# Tuning a nanobody against a bacterial response regulator

The surface covered by this nanobody lay on a response regulator from a Pseudomonadota bacterium. It took in a helix near the C-terminal end of the sequence, the loop following that helix, and a neighbouring loop from earlier in the chain, with acidic, basic and hydrophobic side chains close together. All structures and binding effects described here were predicted by computation, and none was measured.

The target, which may be one domain of the full protein: MFEVKDNEGDKMMPSYRSVSSVPKLSIAYSSSSSRRPHNQRRLSALIVDDAPENLFLLSKILATRGIRVELAVDGAEAIQKALAGHHDFILMDMEMPVIDGYDSTKILRENGYDRPIIALTAHRQPKDHKKILAAGCVAHLTKPIDFELLFRTISKWTDVDVKDRIDLG

The starting nanobody: QVQLVESGGGLVQAGGSLRLSCAASRSISSLLIIGWYRQAPGKQRELVADINRRGITDYADSVKGRFTIARDNAKNTAYLQMNSLKPEDTAVYYCNAMLRGGIRDALWGQGTQVTVSS

The two are predicted to dock like this:
């Protein structure tokens, strides 16, 4: 059973009350009247996969929702970047050489990493799902990735609605 | 420290309804996900339903269409309306809440028994 820690931070709309604060991205100069409380920040993701095609595809798809992306090509790089950075979530390929996604996830959790890790795998067996959760992932997506399910999953675990942002313009 | 207060369990006939409630003992602005897991004897604990602060829900396939989760953010309380109950729904239901979206900050209730008689 986990202990509660003081978690500031999921809310940049510092609110004085229930916040329906500012409607527009305050990072844009034109609509920001108060800089602090309601700046809509972009989600940041770490994508981990040893296949360049997968990294490229996921980078492009996440960009359509305004998500900033950092890449890692293996488990060692993933551990280094996740612990050094401030990503909102990780997309973790579970099948990688040397340090796979299971071991990478366990190492991250052992080192205090507390953000969502979403597993990506080609395996569909129920046994694989149990192993993924036991390693410390919050969710599991099978390849080929259903992008509607991907964005619903990201929205749920980051508390930012990204599935309806196809037309930001 | 934050505690989850559960209510609403009990014994009900098949086809009946129950409403579970789960409230955090104090207001927490970062309470991201709240919901229920259940564990029947000899089975692993499984997700029943959860809901995040924005109303995004997830349901187990076995309860879709019969159970509805709702959340009152002002009270940090979630409600699980359980309709058309079946004997297969018999389990201990555990309230669960997650801060910051990670398992390190998860809170669990003590569990409440739901028993559905045929």
């Amino acid at each position: 059973m986990f202990e509660v820690k003081d978690n500031e931070g999921d809310k940049m709309m510092p609110s004085y009350r229930s916040v329906s604060s500012v409607p527009k991205l305050s990072i844009a100069y034109s609509s920001s009247s108060s800089r602090r409380p309601h700046n809509q920040r972009r989600l940041s993701a770490l994508i981990v996969d040893d296949a360049p095609e997968n990294l490229f595809l996921l980078s492009k798809i996440l960009a359509t929702r305004g998500i900033r992306v950092e890449l890692a090509v293996d488990g060692a790089e993933a551990i280094q970047k996740a612990l050094a950075g401030h990503h909102d979530f990780i997309l973790m390929d579970m099948e990688m050489p040397v340090i796979d996604g299971y071991d990478s996830t366990k190492i991250l959790r052992e080192n205090g990493y507390d953000r969502p890790i979403i597993a990506l795998t080609a395996h569909r067996q129920p046994k694989d799902h149990k192993k993924i959760l036991a390693a410390g992932c919050v969710a599991h997506l099978t390849k080929p990735i259903d992008f509607e399910l991907l964005f619903r999953t990201i929205s749920k675990w980051t508390d930012v609605d990204v599935k309806d942002r196809i037309d930001l313009g | 420290q934050v505690q989850l207060v559960e209510s609403g369990g009990g014994l009900v006939q098949a086809g009946g309804s129950l409403r579970l409630s789960c409230a955090a003992s104090r207001s927490i602005s970062s309470l991201l996900i709240i919901g229920w897991y259940r564990q029947a004897p000899g089975k692993q604990r499984e997700l029943v339903a959860d809901i995040n602060r924005r109303g995004i829900t997830d349901y187990a396939d076995s309860v879709k269409g019969r159970f509805t989760i709702a959340r009152d953010n002002a009270k940090n309380t979630a409600y699980l309306q359980m309709n058309s109950l079946k004997p297969e729904d018999t389990a201990v239901y555990y309230c669960n809440a997650m801060l910051r979206g990670g398992i390190r900050d998860a809170l669990w209730g003590q569990g409440t028994q739901v028993t559905v008689s045929s």

Residues are numbered sequentially along each chain, without an antibody numbering scheme. Each step made one mutation in the parent sequence, meaning the best design up to that point, and was judged against it.

## The target's Asp159 and the loop around Asp114

Step 1 made R53L in CDR2, and it underperformed in silico. The binder's Arg53 had rested against the target's Asp159 and formed a salt bridge with it, whereas the leucine variant could not be placed reliably on the target. Leucine offers a carboxylate neither a positive charge nor a hydrogen bond donor, so the lost pairing was the likely cost.

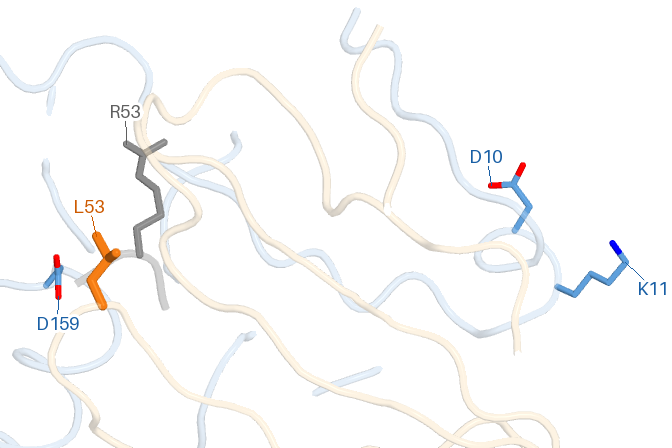
R53L with the old side chain in gray, the new one in orange, and the target's Asp10, Lys11 and Asp159 in blue. The close-ups each come from a single predicted structure, whose polar contacts are dashed; some don't hold up in repeat predictions, and the text doesn't count them.

G101A in CDR3, step 2, was predicted to be tolerated, with no real gain or loss. Gly101 had only grazed the target's Asp114, Pro116, Val138 and Trp157. Alanine settled against the target's Arg115 and Pro116 as the binder shifted, but this closer contact brought no net benefit, and the parent sequence kept its glycine.

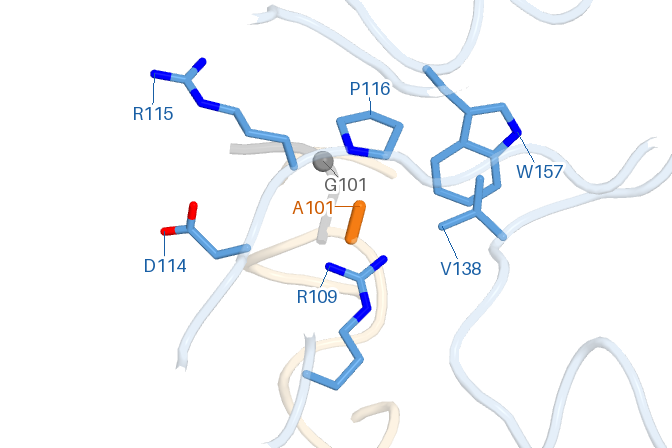
G101A among the target's Arg109, Asp114, Arg115, Pro116, Val138 and Trp157.

Step 3, N52R in CDR2, was far inferior by the score. Asn52 had lain against the target's Lys156, hydrogen bonding to that residue's backbone and to Asp159. With arginine, no trustworthy binding arrangement emerged. A short amide can make hydrogen bonds at close range, and the much longer arginine probably could not reproduce that geometry.

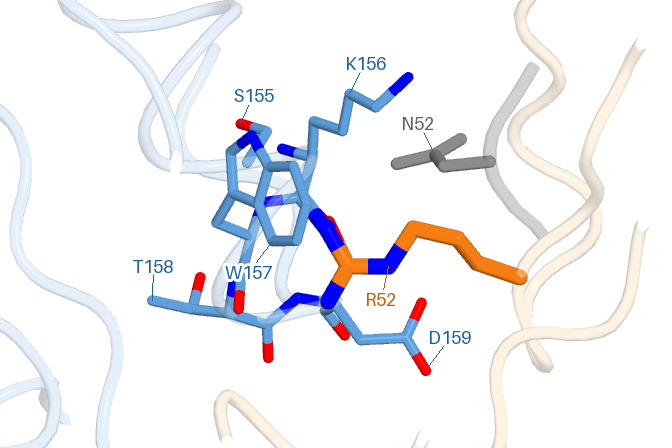
N52R beside the target's stretch from Ser155 to Asp159.

In step 4, the CDR3 mutation R104S came out about level with the parent sequence and was not kept. Arg104 had leaned on the target's Gly112 and donated a hydrogen bond to its backbone. Serine made no lasting contact, and the binder moved somewhat. Since losing those interactions cost nothing evident, the arginine seemed to contribute little overall.

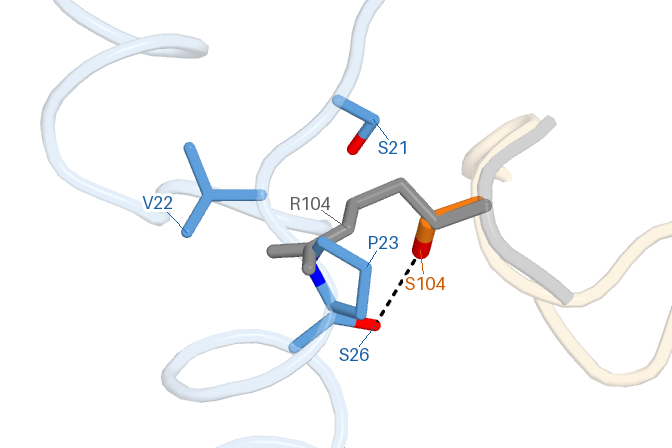
R104S near the target's Ser21, Val22, Pro23 and Ser26, with the old binder laid onto the new pose.

Step 5 tried R104P, which was predicted to be tolerated but no improvement. The contact with the target's Gly112 again disappeared, the pose shifted, and proline found no consistent partner. Even a residue that restricts the backbone was accepted, suggesting that this part of CDR3 was only loosely engaged. The parent sequence stayed as it was.

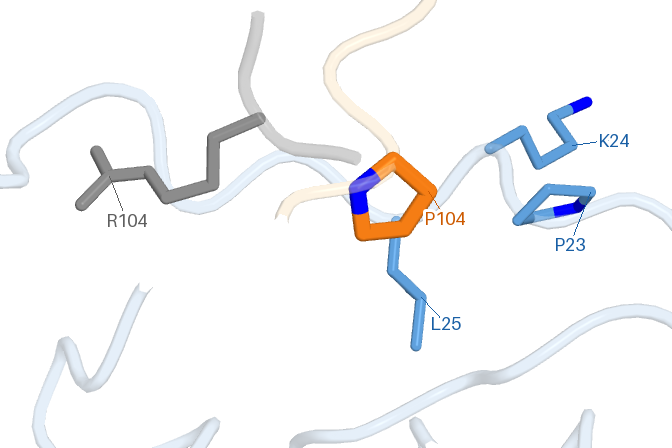
R104P near the target's Pro23, Lys24 and Leu25, with the old binder superposed on the new pose.

## The helix carrying the target's Lys156 and the loop after it

Step 6 introduced I56P in CDR2, a mutation predicted to be severely damaging. Ile56 had stretched across the target's Arg152, Ser155 and Lys156, on one face of the helix, and the proline variant gave no dependable model of the complex. Isoleucine suits the hydrocarbon portions of arginine and lysine side chains. Proline may have both lost that fit and distorted the CDR2 backbone.

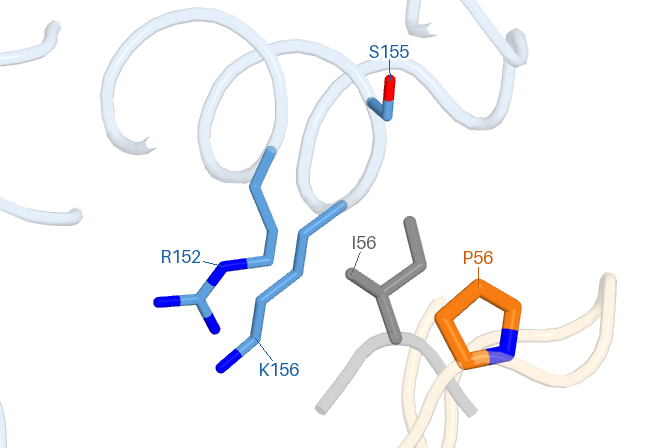
I56P facing the target's Arg152, Ser155 and Lys156.

D50F, also in CDR2, underperformed by a wide margin in silico at step 7. The binder's Asp50 had formed a salt bridge with the target's Lys156, and with phenylalanine the binder's position became uncertain. The mutation presumably deprived the lysine of a countercharge while forcing a bulky ring into a polar spot, although these effects could not be separated.

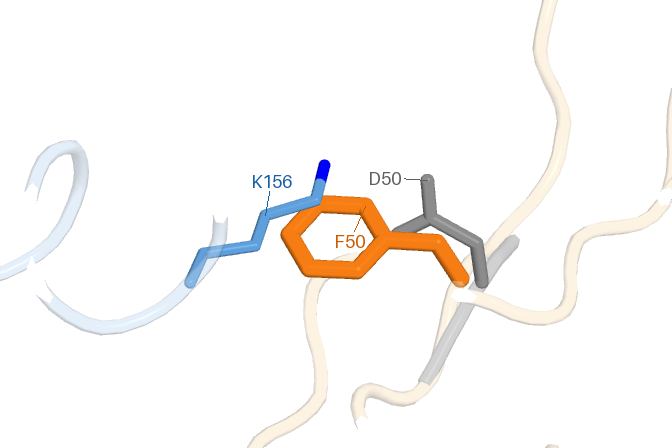
D50F and the target's Lys156, with the variant laid onto the earlier design's pose.

Step 8 moved to CDR1 with L32P, which was inferior by the score. Leu32 had sat against the target's Asp159, while the proline variant had no well-defined placement. Proline has less reach than leucine and lacks a backbone NH, so either lost packing or an altered CDR1 shape could have been responsible.

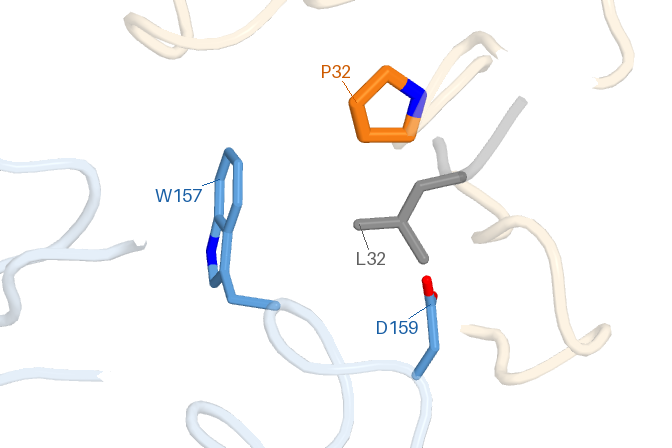
L32P beside the target's Trp157 and Asp159.

With I56W in step 9, the design fell far below the parent sequence by the score. Isoleucine's fit along the target's Arg152, Ser155 and Lys156 gave way to a complex that could not be modelled with confidence. Taken with the proline result, this suggested that the position depended on side-chain size and shape, and that being hydrophobic was not enough.

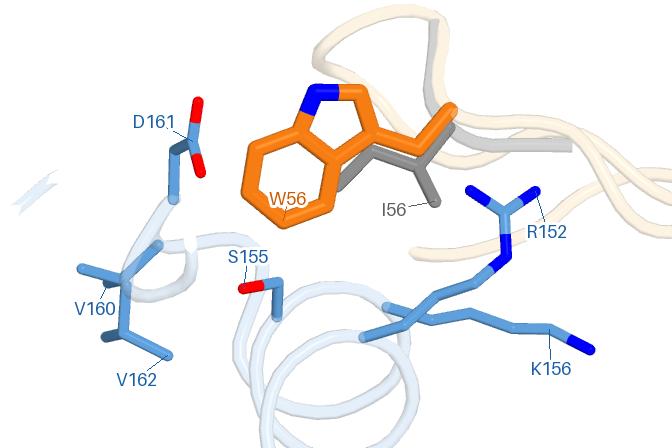
I56W with the target's Arg152, Ser155, Lys156 and Val160 to Val162, the variant overlaid on the earlier design's pose.

Step 10, R54Y in CDR2, was predicted to be damaging. Arg54 had touched the target's Asp159, though without a salt bridge in the starting model, and the tyrosine variant yielded no convincing pose. That target loop also carries Asp161, so a flexible, positively charged side chain plausibly suited it better than a neutral aromatic ring. The starting design remained the parent sequence.

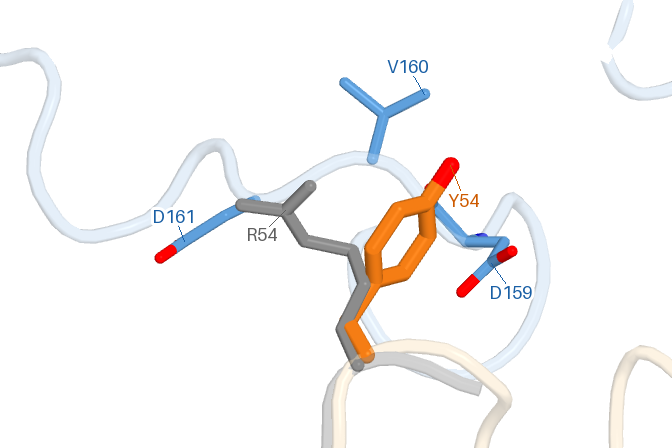
R54Y near the target's Asp159, Val160 and Asp161, with the variant placed on the earlier design's pose.

## CDR3 between the target's Trp157 and Arg109

Step 11 made M98K in CDR3, which outperformed the parent sequence in silico and was carried forward. Methionine had rested on the target's Trp157, and lysine did the same in a shifted pose. Lysine retains a hydrocarbon stretch that can lie on an indole ring and adds a positive charge, which may have suited a surface flanked by aspartates. No new salt bridge appeared at this position, however, so the contacts alone did not explain the gain.

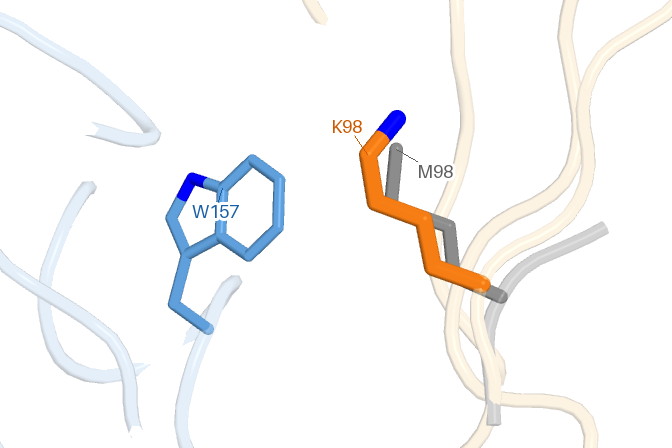
M98K next to the target's Trp157.

G102S, added in step 12, was predicted to be advantageous and joined M98K in the parent sequence. Like the glycine before it, serine only brushed the target's Asp114. The binder shifted, though, and its Leu32 in CDR1 gained contact with the target's Trp157. The benefit may therefore have been indirect, with serine narrowing the conformations open to CDR3 and changing how the whole nanobody sat.

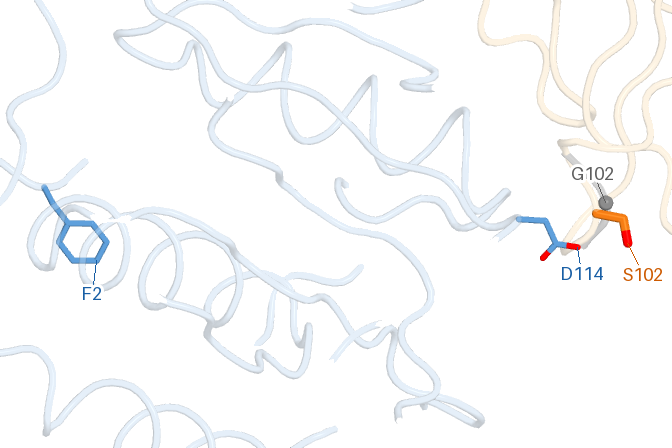
G102S with the target's Phe2 and Asp114.

In step 13, R104M was superior by the score and became part of the parent sequence. By this stage Arg104 lay against the target's Arg109, Gly112 and Asp114. Methionine kept the contacts with Arg109 and Asp114 and gave up Gly112 as the pose adjusted. A long neutral side chain could plausibly pack there without bringing a positive charge up to Arg109. Serine and proline had also removed the charge, with no gain, so reach may have mattered too, although they were tested on an earlier parent sequence.

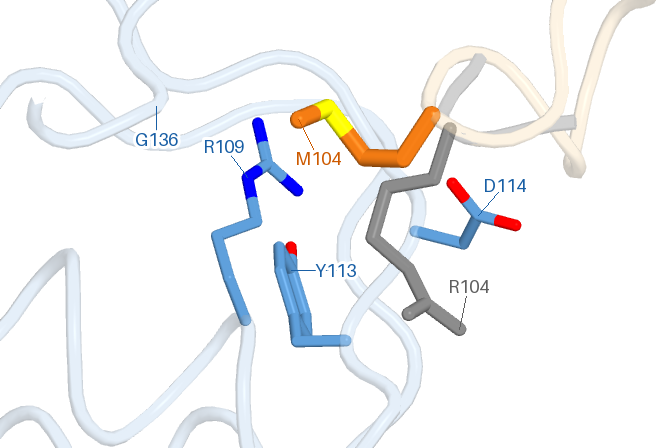
R104M among the target's Arg109, Tyr113, Asp114 and Gly136, with the old binder laid onto the new pose.

Step 14 tested I103Y, and the variant underperformed in silico. Ile103 had nestled against the target's Asp114, Arg115 and Pro116. In a shifted pose, tyrosine kept Arg115 and Pro116, reached Val138 and hydrogen bonded to the backbone of Trp157, but it lost Asp114. The new interactions looked attractive in isolation, yet making room for the ring may have moved CDR3 out of a better fit.

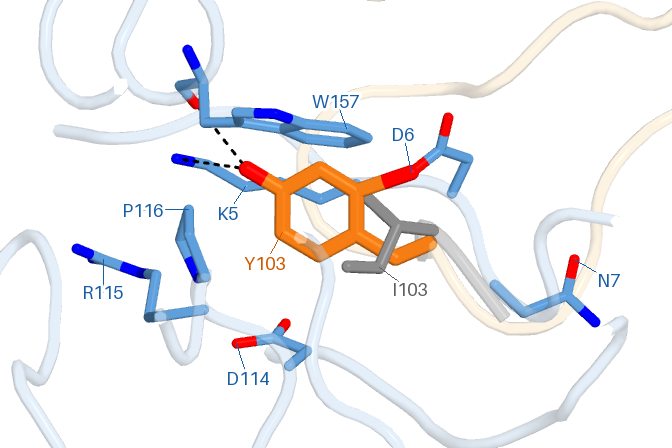
I103Y with the target's Asp114, Arg115, Pro116 and Trp157, the old binder superposed on the new pose.

I103F followed in step 15 and was predicted to be damaging. Phenylalanine lay against the target's Pro116 and Trp157, leaving Asp114 and Arg115. The pose shifted and the binder's Arg100 picked up packing against the target's Asp159, which did not make up the difference. Both aromatic replacements had drawn this position away from Asp114 and toward Trp157, suggesting that compact, branched isoleucine matched the loop better. Ile103 was retained.

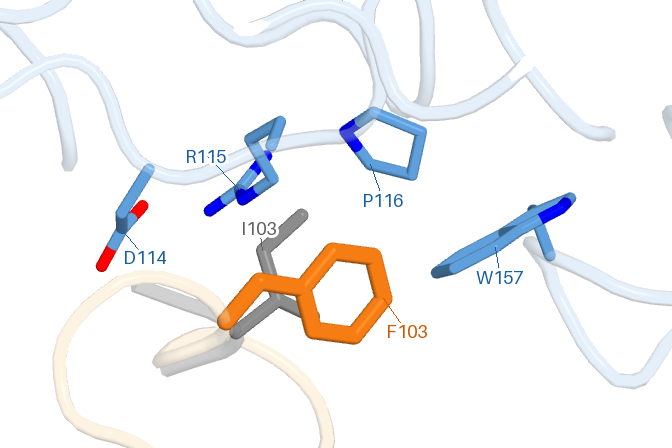
I103F beside the target's Asp114, Arg115, Pro116 and Trp157, with the old binder overlaid on the new pose.

## Around the target's Lys156 and Asp114

Step 16, D58V in CDR2, was inferior to the parent sequence by the score. The binder's Asp58 had both touched the target's Lys156 and formed a salt bridge with it. Valine preserved the touch but could not pair with the charge, and the binder adopted a different pose. Together with D50F, this pointed to a preference for acidic partners around that lysine.

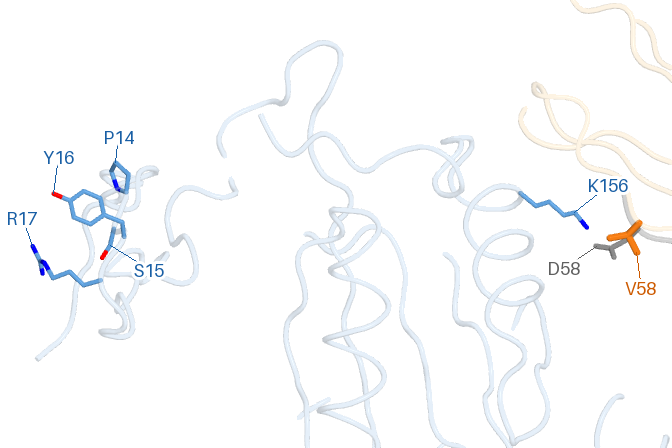
D58V with the target's Lys156 and the stretch from Pro14 to Arg17.

In step 17, S102K in CDR3 performed about the same as the parent sequence in silico and was not adopted. Lysine, like serine, made only glancing contact with the target's Asp114, although the binder took up a different pose. No salt bridge formed between the two, so placing a positive charge near an aspartate was not enough to create a useful pairing.

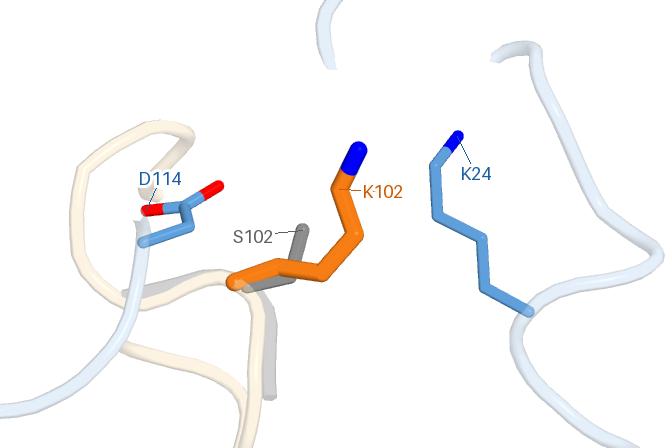
S102K near the target's Lys24 and Asp114, with the old binder laid onto the new pose.

## The interface as a whole

The best design overall carried M98K, G102S and R104M, all in CDR3. It was far superior to the starting nanobody by the score, and its interface was predicted with confidence.

Its sequence: QVQLVESGGGLVQAGGSLRLSCAASRSISSLLIIGWYRQAPGKQRELVADINRRGITDYADSVKGRFTIARDNAKNTAYLQMNSLKPEDTAVYYCNAKLRGSIMDALWGQGTQVTVSS

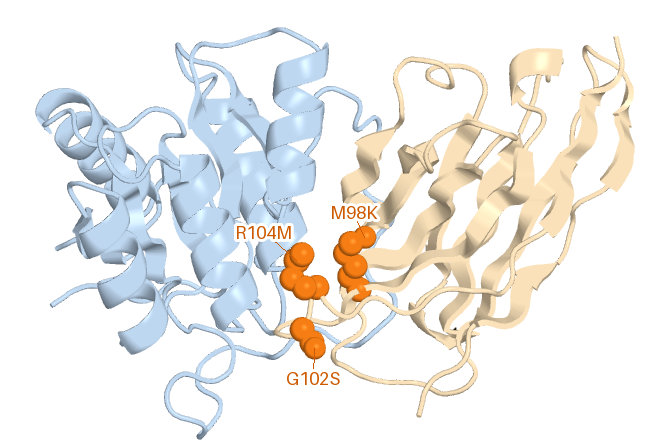
The whole final complex, with the target in pale blue, the binder in pale orange and the side chains of M98K, G102S and R104M as orange spheres.

The predictions favored a binder whose CDR2 matched the end of the target's helix in both charge and shape. That meant acidic Asp50 and Asp58 paired with the target's Lys156, a short amide at Asn52 to hydrogen bond with the helix backbone, and branched Ile56 along the helix face. It also meant basic Arg53 and Arg54, both of which formed salt bridges with the target's Asp159 in the final model. In CDR1, aliphatic Leu32 and Ile33 lay against the target's Trp157, although Ile33 was never varied.

In CDR3, the predictions favored lysine at position 98 against the target's Trp157, serine over glycine at 102 (where lysine did about as well as serine), compact isoleucine at 103 along the target's Asp114 to Pro116, and long, neutral methionine at 104 beside the target's Arg109. The binder's Arg100 paired with the target's Asp159, and its Asp105 sat near the like-charged target residue Asp114, but neither was tested. The changes to avoid, by these predictions, were hydrophobic replacements for the charged CDR2 residues, proline at 32 or 56, much larger side chains at 52 or 56, and aromatic rings at 103.